The target was a bacterial ChrR-like cupin domain-containing protein.

Target sequence: MSLDRPPVPYHDLDLSEGWEQVPGGAPGVEQKMLSDVLDEEAKRGVRTRLIRFRPGTVAPDVFLHDYWEEVYLIEGTLIMGCDREGRGGSAHAAPGYACRPPGTPHGPFASPQGCLFFEIQYYA

Starting nanobody binder, numbered sequentially along the chain: QVQLVESGGGLVQAGGSLRLSCAASGFTFRLNAHAWYRQAPGKQRELVAAIFIPGDTVYADFVKGRFTISRGNAKNTVYLQMNSLSVEDTAVYYCATFEKRGGNLTLTYWGQGTQVTVSS

Modelled complex:
Amino acid sequence: MSLDRPPVPYHDLDLSEGWEQVPGGAPGVEQKMLSDVLDEEAKRGVRTRLIRFRPGTVAPDVFLHDYWEEVYLIEGTLIMGCDREGRGGSAHAAPGYACRPPGTPHGPFASPQGCLFFEIQYYA
Amino acid sequence: QVQLVESGGGLVQAGGSLRLSCAASGFTFRLNAHAWYRQAPGKQRELVAAIFIPGDTVYADFVKGRFTISRGNAKNTVYLQMNSLSVEDTAVYYCATFEKRGGNLTLTYWGQGTQVTVSS
């Protein structure tokens, strides 16, 4: 099954601006979309994006996906498995990596110093 | 007002079966994902099974084919059929609902729980 995904030519990324709020995400959770052909209704495709947590961000929600999700922590520190106020959990400094099969719950998260990671989401 | 009400728990002998039900009201049932979690004394709450739109399911590894999650959209009810129960399955079982928020299914509502006790 081929992806209906147009090429994206090489281009520089400006990480200093152009960030947008992740829809439905906590304040301070921002994204830069790199490529998005993920179709959740059809259960196919792939989405790649950068995610940034601004310093002091707490993302209190627990998420569940029916697609695969891989994350690579490029910079900074991410606390995983904290409470909804960002307390506790385990802190992980870059570089780091996770692959979450469908149905893997994840969150809450916190990032007191901020962090940046690459995220790819896809149906297999 | 959203409510999730679990039922069907109880005491059962090892090797036995139970069917849990979770009646939902106050939201558009068929547009959400639903899950069963469980919590044994002294342990963290853990996913047992989830059902997605339109009907794809996932199961925790410990289920090993013994449990089946399903939904009845006409009754706004999520079910968990539990077979071949063992004492390790003893826990409070919770129904959960995940609503779509900005592209993500987000855990939004919990039920009050129903106790399952498996005796040896």
């Amino acid at each position: 099954m081929s992806l209906d995904r147009p090429p994206v030519p090489y281009h520089d990324l400006d990480l200093s601006e152009g960030w947008e709020q992740v829809p439905g995400g906590a304040p301070g959770v921002e994204q830069k979309m790199l490529s998005d052909v993920l179709d959740e209704e059809a259960k196919r495709g792939v989405r790649t994006r950068l995610i940034r947590f601004r310093p002091g961000t707490v993302a209190p929600d627990v998420f569940l996906h029916d697609y695969w999700e891989e994350v690579y922590l490029i910079e900074g520190t991410l606390i995983m498995g904290c409470d909804r106020e960002g307390r506790g959990g385990s802190a992980h400094a870059a570089p780091g990596y996770a692959c979450r099969p469908p149905g893997t719950p994840h969150g809450p998260f916190a990032s007191p110093q901020g962090c940046l990671f690459f995220e790819i989401q896809y149906y297999a | 007002q959203v409510q999730l009400v679990e039922s069907g728990g109880g005491l059962v002998q090892a090797g036995g079966s139970l069917r849990l039900s979770c009646a939902a009201s106050g939201f558009t049932f068929r547009l959400n994902a639903h899950a069963w979690y469980r919590q044994a004394p002294g342990k963290q709450r853990e996913l047992v099974a989830a059902i997605f739109i339109p009907g794809d399911t996932v199961y925790a590894d410990f289920v090993k084919g013994r449990f089946t999650i399903s939904r009845g959209n006409a009754k706004n009810t999520v079910y968990l059929q539990m077979n071949s129960l063992s004492v390790e399955d003893t826990a409070v079982y919770y129904c959960a609902t995940f609503e779509k928020r900005g592209g993500n299914l987000t855990l939004t509502y919990w039920g009050q729980g129903t106790q399952v006790t498996v005796s040896s």

All structures were generated by modelling and all effects on binding were predicted from them, so neither was measured.

## Design 1

The variant with F to Y at position 98 behaved as an improved binder in the predictions, and the edit was carried forward. In CDR3, F98 had rested against target L64, whereas Y98 also reached V62 and F63. Broader coverage of this hydrophobic strand probably explained the gain.

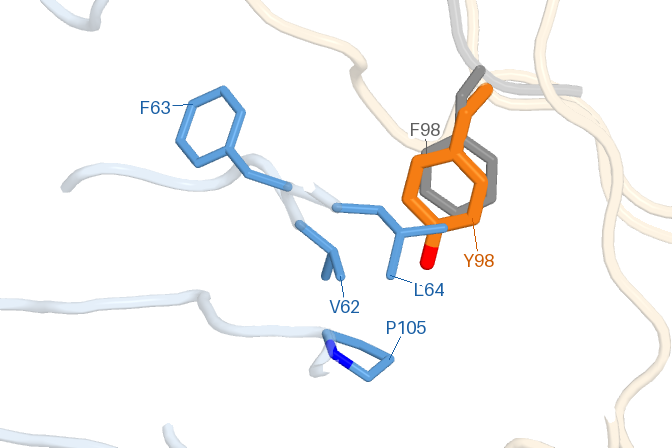
F to Y at position 98, with the old side chain in gray, the new one in orange, and target V62, F63, L64 and P105 in blue. Only one of the repeated predictions is pictured each time, with dashes for its possible hydrogen bonds; the text goes by what most predictions agree on, which may be fewer bonds.

## Design 2

The mutant combining A to I at position 50, F to H at position 52 and Y to I at position 98 was expected to bind far less avidly than the best design so far. Binder A50 had grazed target L64, while F52 and Y98 together covered target V62 through D66. The variant could not be placed reliably. Disrupted aromatic packing around L64 was a plausible cause, although no edit was isolated.

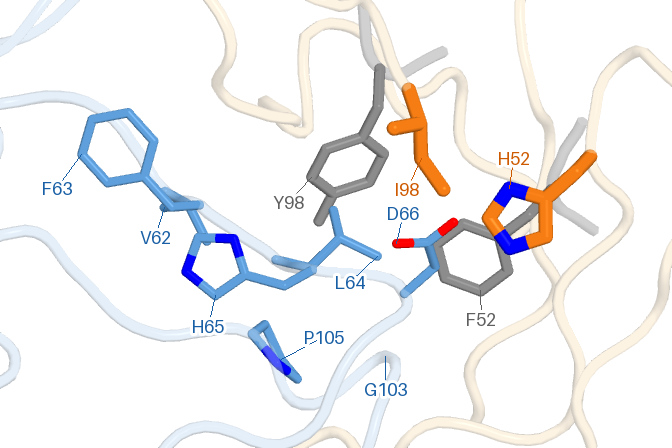
F to H at position 52 and Y to I at position 98, with target V62 through D66.

## Design 3

D to G at position 56 with N to Q at position 104 likely made the binder looser than design 1. G56 removed a negative charge near target D66 but formed no lasting contact. Q104 still lay against target F63 but lacked the hydrogen bond from N104 to the target P23 backbone. That loss, or the flexibility of glycine, may have outweighed the relief of repulsion.

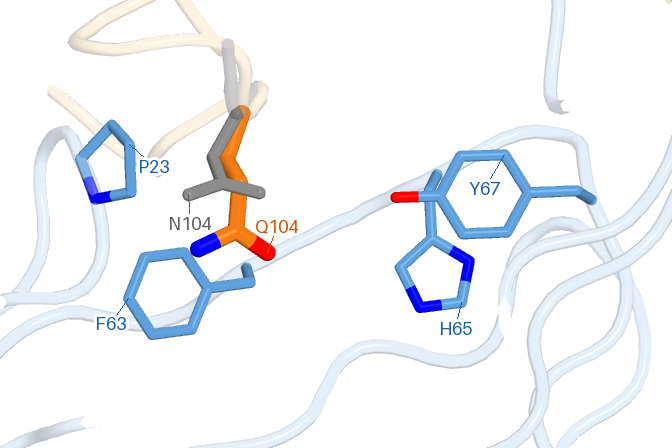
N to Q at position 104, with target P23, F63, H65 and Y67.

## Design 4

G to E at position 103 with L to R at position 105 was predicted to be strongly detrimental to binding. Binder G103 had brushed target E40, and L105 had formed a backbone hydrogen bond with target L64. Neither replacement held a stable contact, and binder V58 left target P102. Changes reaching from CDR3 to CDR2 suggested that the binder had shifted.

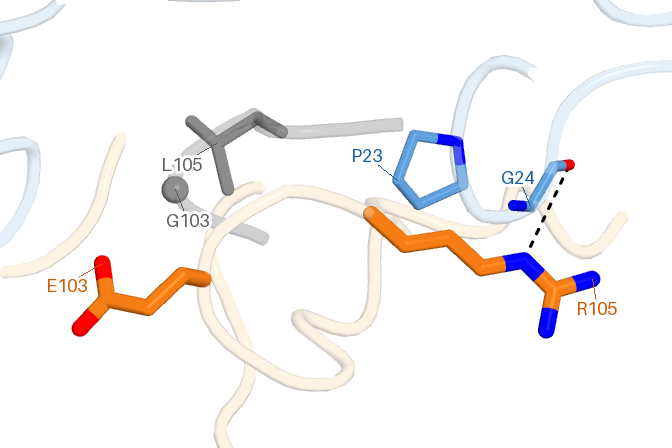
G to E at position 103 and L to R at position 105 near target P23 and G24, with the old binder overlaid on the new pose.

## Design 5

The variant with Y to K at position 98 was modelled as a severely compromised binder. Y98 had covered target V62, F63 and L64, and with K98 no dependable binding mode emerged. A flexible, charged side chain was presumably a poor substitute for a ring on this nonpolar surface.

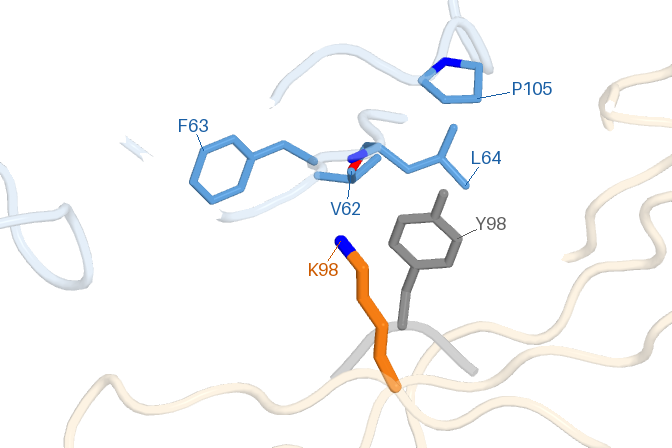
Y to K at position 98, overlaid on the earlier pose, with target V62, F63, L64 and P105.

## Design 6

The mutant with R to F at position 101 and G to T at position 102 was expected to bind much less avidly than design 1. Both original residues had only skimmed target P23 and G24, and the variant's placement was uncertain. The contacts did not explain so large a loss, though the CDR3 loop may have needed the backbone freedom of glycine.

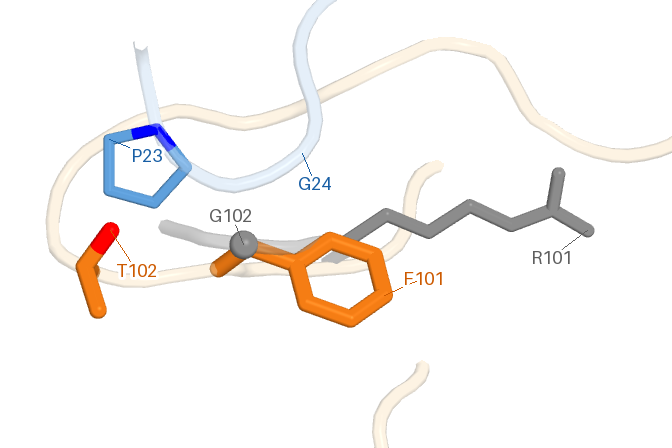
R to F at position 101 and G to T at position 102, with target P23 and G24.

## Design 7

F to T at position 52 likely made the binder far looser than the best design so far. F52, in CDR2, had lain across target L64, H65 and D66, and the variant gave no reliable complex. The small, polar threonine probably could not span the same surface.

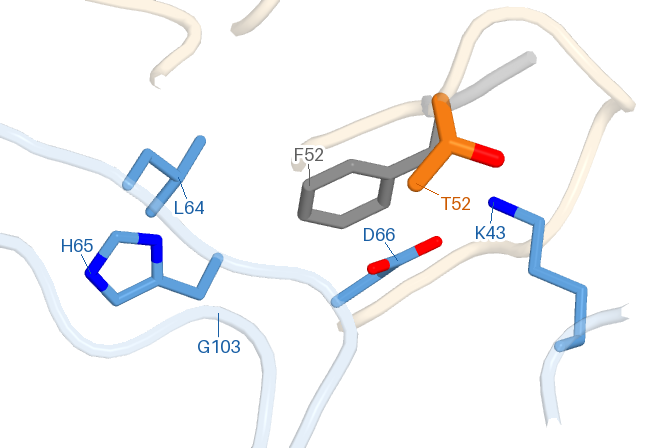
F to T at position 52, overlaid on the earlier pose, with target K43, L64, H65, D66 and G103.

## Design 8

D to N at position 56 with G to E at position 103 was predicted to be highly beneficial, and both edits were carried forward. Neutral N56 replaced a like-charge approach to target D66 with a hydrogen bond. Whereas binder G103 had only brushed target E40, E103 formed salt bridges with target R47 and R49, packed against V22 and hydrogen-bonded to P23 backbone to backbone.

Both edits plausibly improved charge complementarity, but their shares were not separated. E103 had made no lasting contact alongside R105 in design 4, so its value appeared to depend on context.

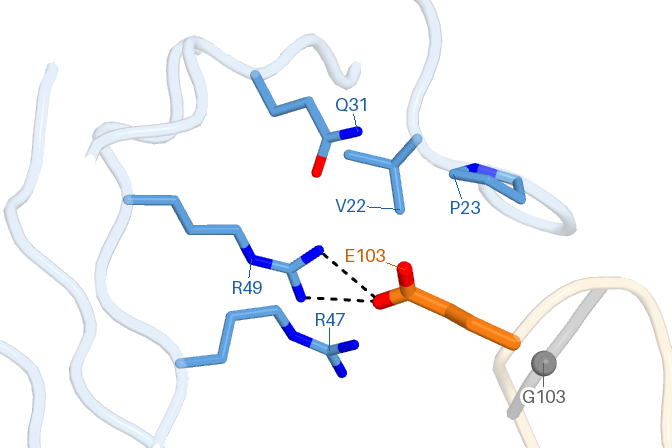
G to E at position 103, with target V22, P23, Q31, R47 and R49.

## Design 9

The variant with F to H at position 52 behaved in the predictions as a much poorer binder than design 8. H52 retained target L64 and D66 but lost H65. Binder A33, A50 and L105 gained packing, but Y37 left target P105, and the hydrogen bonds from binder I53 to target K43 and binder N56 to target D66 disappeared. The smaller, more polar ring seemed to seat CDR2 less well.

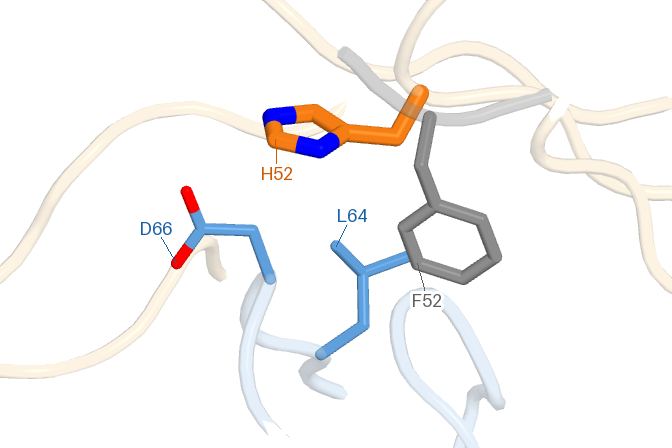
F to H at position 52 near target L64 and D66, with the old binder overlaid on the new pose.

## Design 10

The mutant with F to I at position 52, V to T at position 58 and N to L at position 104 was expected to bind less avidly than design 8. I52 kept the partners of F52. T58 traded packing against target P102 and G103 for a hydrogen bond to the G103 backbone and contact with P105, while L104 reached target G24 as well as F63. As in design 9, binder I53 and N56 lost their hydrogen bonds, which tentatively implicated the replacement of F52.

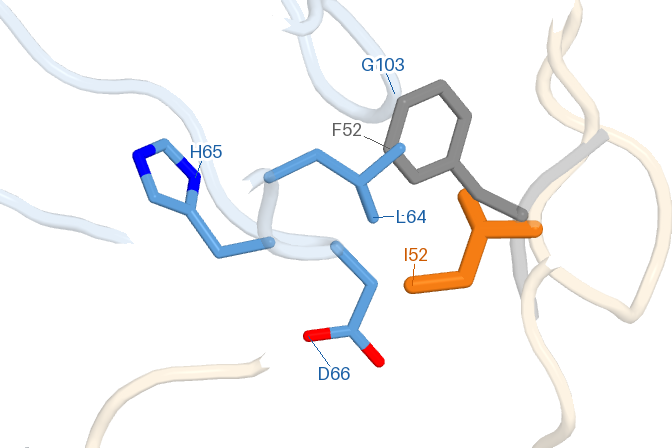
F to I at position 52 near target L64, H65, D66 and G103, with the old binder overlaid on the new pose.

## Design 11

G to M at position 102, L to I at position 105 and L to W at position 107 together likely made the binder much looser than the best design so far. Binder G102 had lightly touched target P23 and G24, while L105 and L107 paired with the backbone of target L64 and V62. No trustworthy pose was obtained. Added bulk or branching may have disturbed this strand pairing.

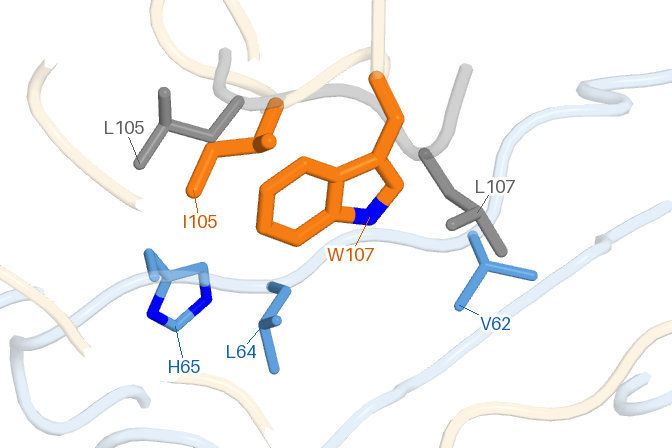
L to I at position 105 and L to W at position 107, with target V62, L64 and H65.

## Design 12

L to D at position 107 was computed to be strongly detrimental to binding. D107 kept neither the packing nor the backbone hydrogen bond that L107 had made with target V62, and binder Y98 lost contact with target F63. The hydrophobic side chain apparently helped to hold the backbones together.

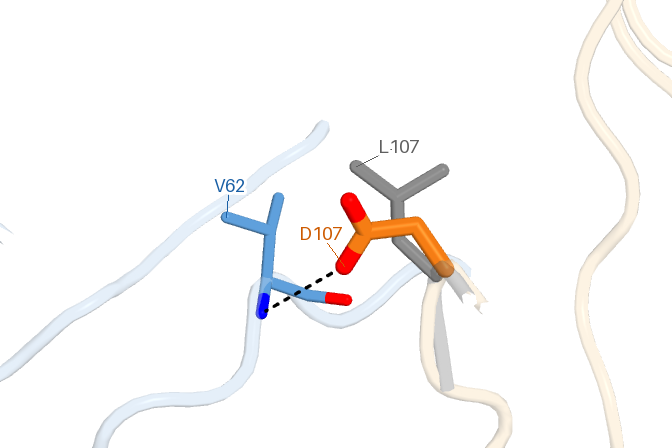
L to D at position 107, with target V62.

## Design 13

The variant with P to K at position 54, N to F at position 104 and T to V at position 106 was modelled as an improved binder over design 8, and all three edits were carried forward. P54 had scarcely reached target K43, whereas K54 packed against it and formed a salt bridge with target E41. F104 added target V22, G24 and G25 to the existing F63 contact, and V106 lay against target D61 and F63 as T106 had. These gains apparently outweighed the lost contacts of binder Y37, I53 and K100 with target P105, K43 and E40, respectively.

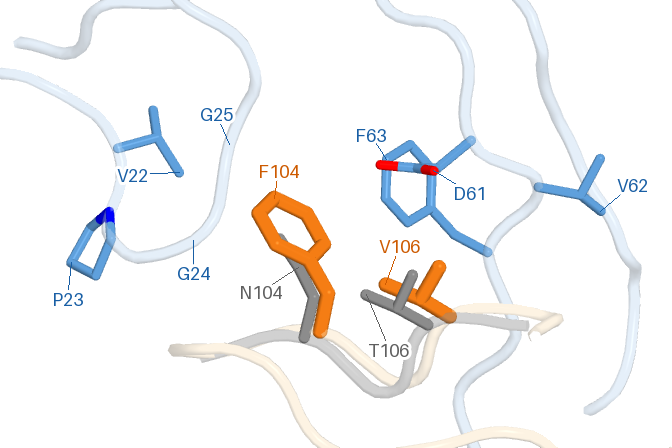
N to F at position 104 and T to V at position 106, with target V22 through G25 and D61 through F63.

## Design 14

The mutant with K to H at position 100, F to Y at position 104 and L to E at position 107 was expected to bind far less avidly than design 13. Binder K100 had been marginal at target E40, F104 had spanned the target V22 loop and F63, and L107 had held target V62. The variant could not be positioned with confidence. An acid at position 107 was the likeliest cause given design 12, but it was not isolated here.

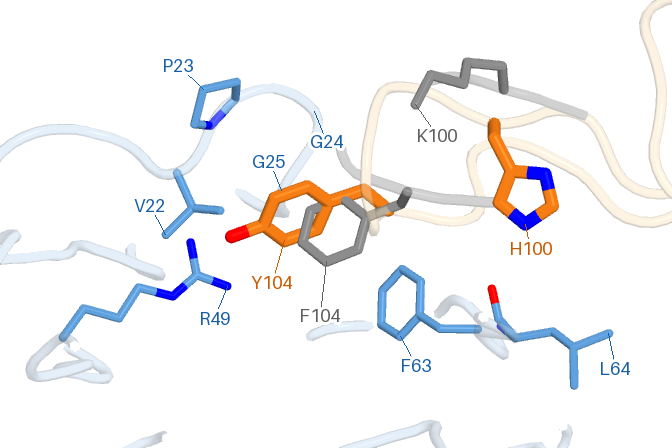
K to H at position 100 and F to Y at position 104, overlaid on the earlier pose, with target V22 through G25, R49, F63 and L64.

## Design 15

F to N at position 104 likely made the binder neither tighter nor looser than design 13, and F104 was retained. N104 gave up target V22, G24 and G25 but kept F63, and the salt bridge from binder K100 to target E40 returned, perhaps in compensation. This reversal suggested that the gain in design 13 owed more to K54, V106 or both.

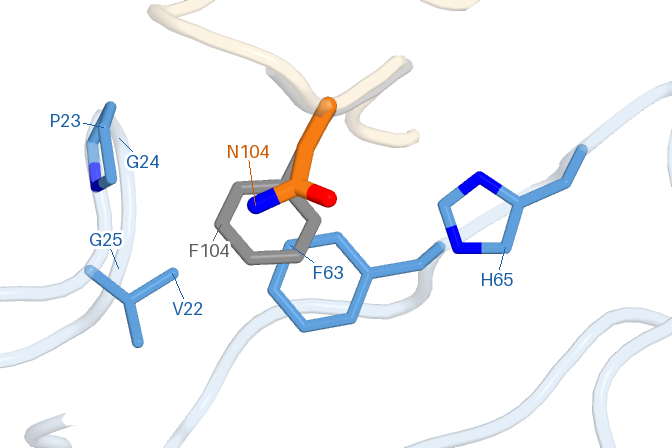
F to N at position 104, with target V22 through G25, F63 and H65.

## Design 16

V to R at position 58 with R to N at position 101 was predicted to be detrimental to binding. Like V58, R58 rested against target P102 and G103. R101 had formed a salt bridge with target D61 in the best design so far, whereas N101 only grazed target P23 and G24. Losing that charge pair was a plausible cause, although a cost from the bulkier R58 could not be excluded.

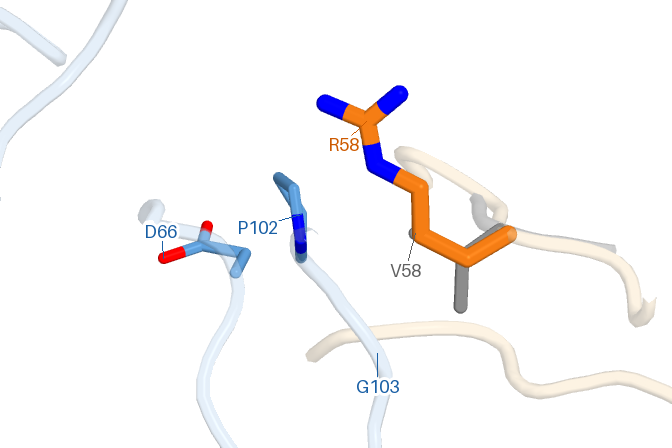
V to R at position 58, with target D66, P102 and G103.

## Design 17

The variant with F to L at position 104 behaved in the predictions as a binder equivalent to design 13, and the edit was not carried forward. L104 kept target G24 and F63 but no longer reached V22 or G25, suggesting that the extra reach of the ring contributed little.

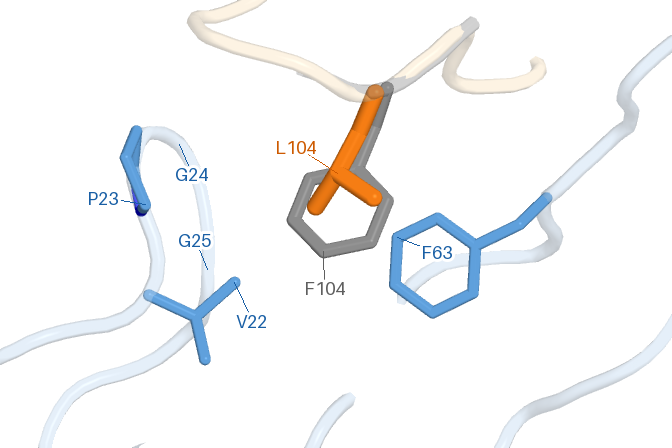
F to L at position 104, with target V22 through G25 and F63.

## Overall result

Design 13 was the best overall, with a confidently modelled interface and far better predicted binding than the starting design.

Final sequence: QVQLVESGGGLVQAGGSLRLSCAASGFTFRLNAHAWYRQAPGKQRELVAAIFIKGNTVYADFVKGRFTISRGNAKNTVYLQMNSLSVEDTAVYYCATYEKRGEFLVLTYWGQGTQVTVSS

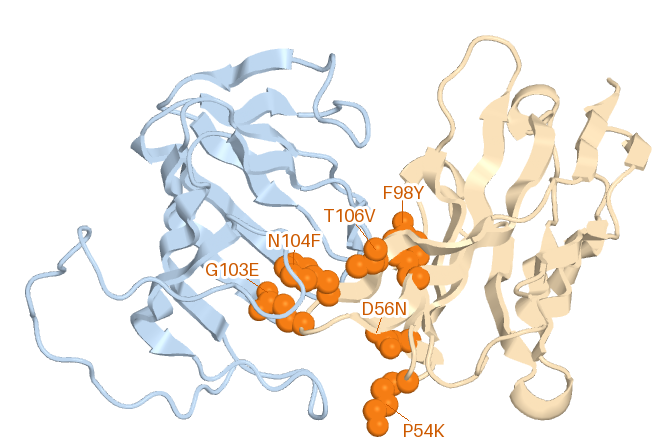
The whole final complex, with the target in pale blue, the binder in pale orange and the side chains that differ from the start as orange spheres.

The predictions favored a binder built around the target strand from V62 to L64. Binder L105 and L107 paired with its backbone, L107 added hydrophobic packing, and aromatic Y98 and F52 covered the surface around L64. Binder V106 lay against target D61 and F63, while binder L47 and V58 met the target loop from P102 to P105.

Around this core, the predictions favored complementary polar side chains: an acid at binder position 103 for target R47 and R49, a neutral amide at 56 for target D66, and basic residues at 54 and 101 for target E41 and D61. These preferences were inferred from combined edits. Position 104 accepted F, L or N about equally.

The clearest changes to avoid were lysine at 98, an acid at 107 and a smaller, polar residue at 52. Designs that replaced binder G102 or L105 were also predicted to bind far more weakly, though always alongside other edits.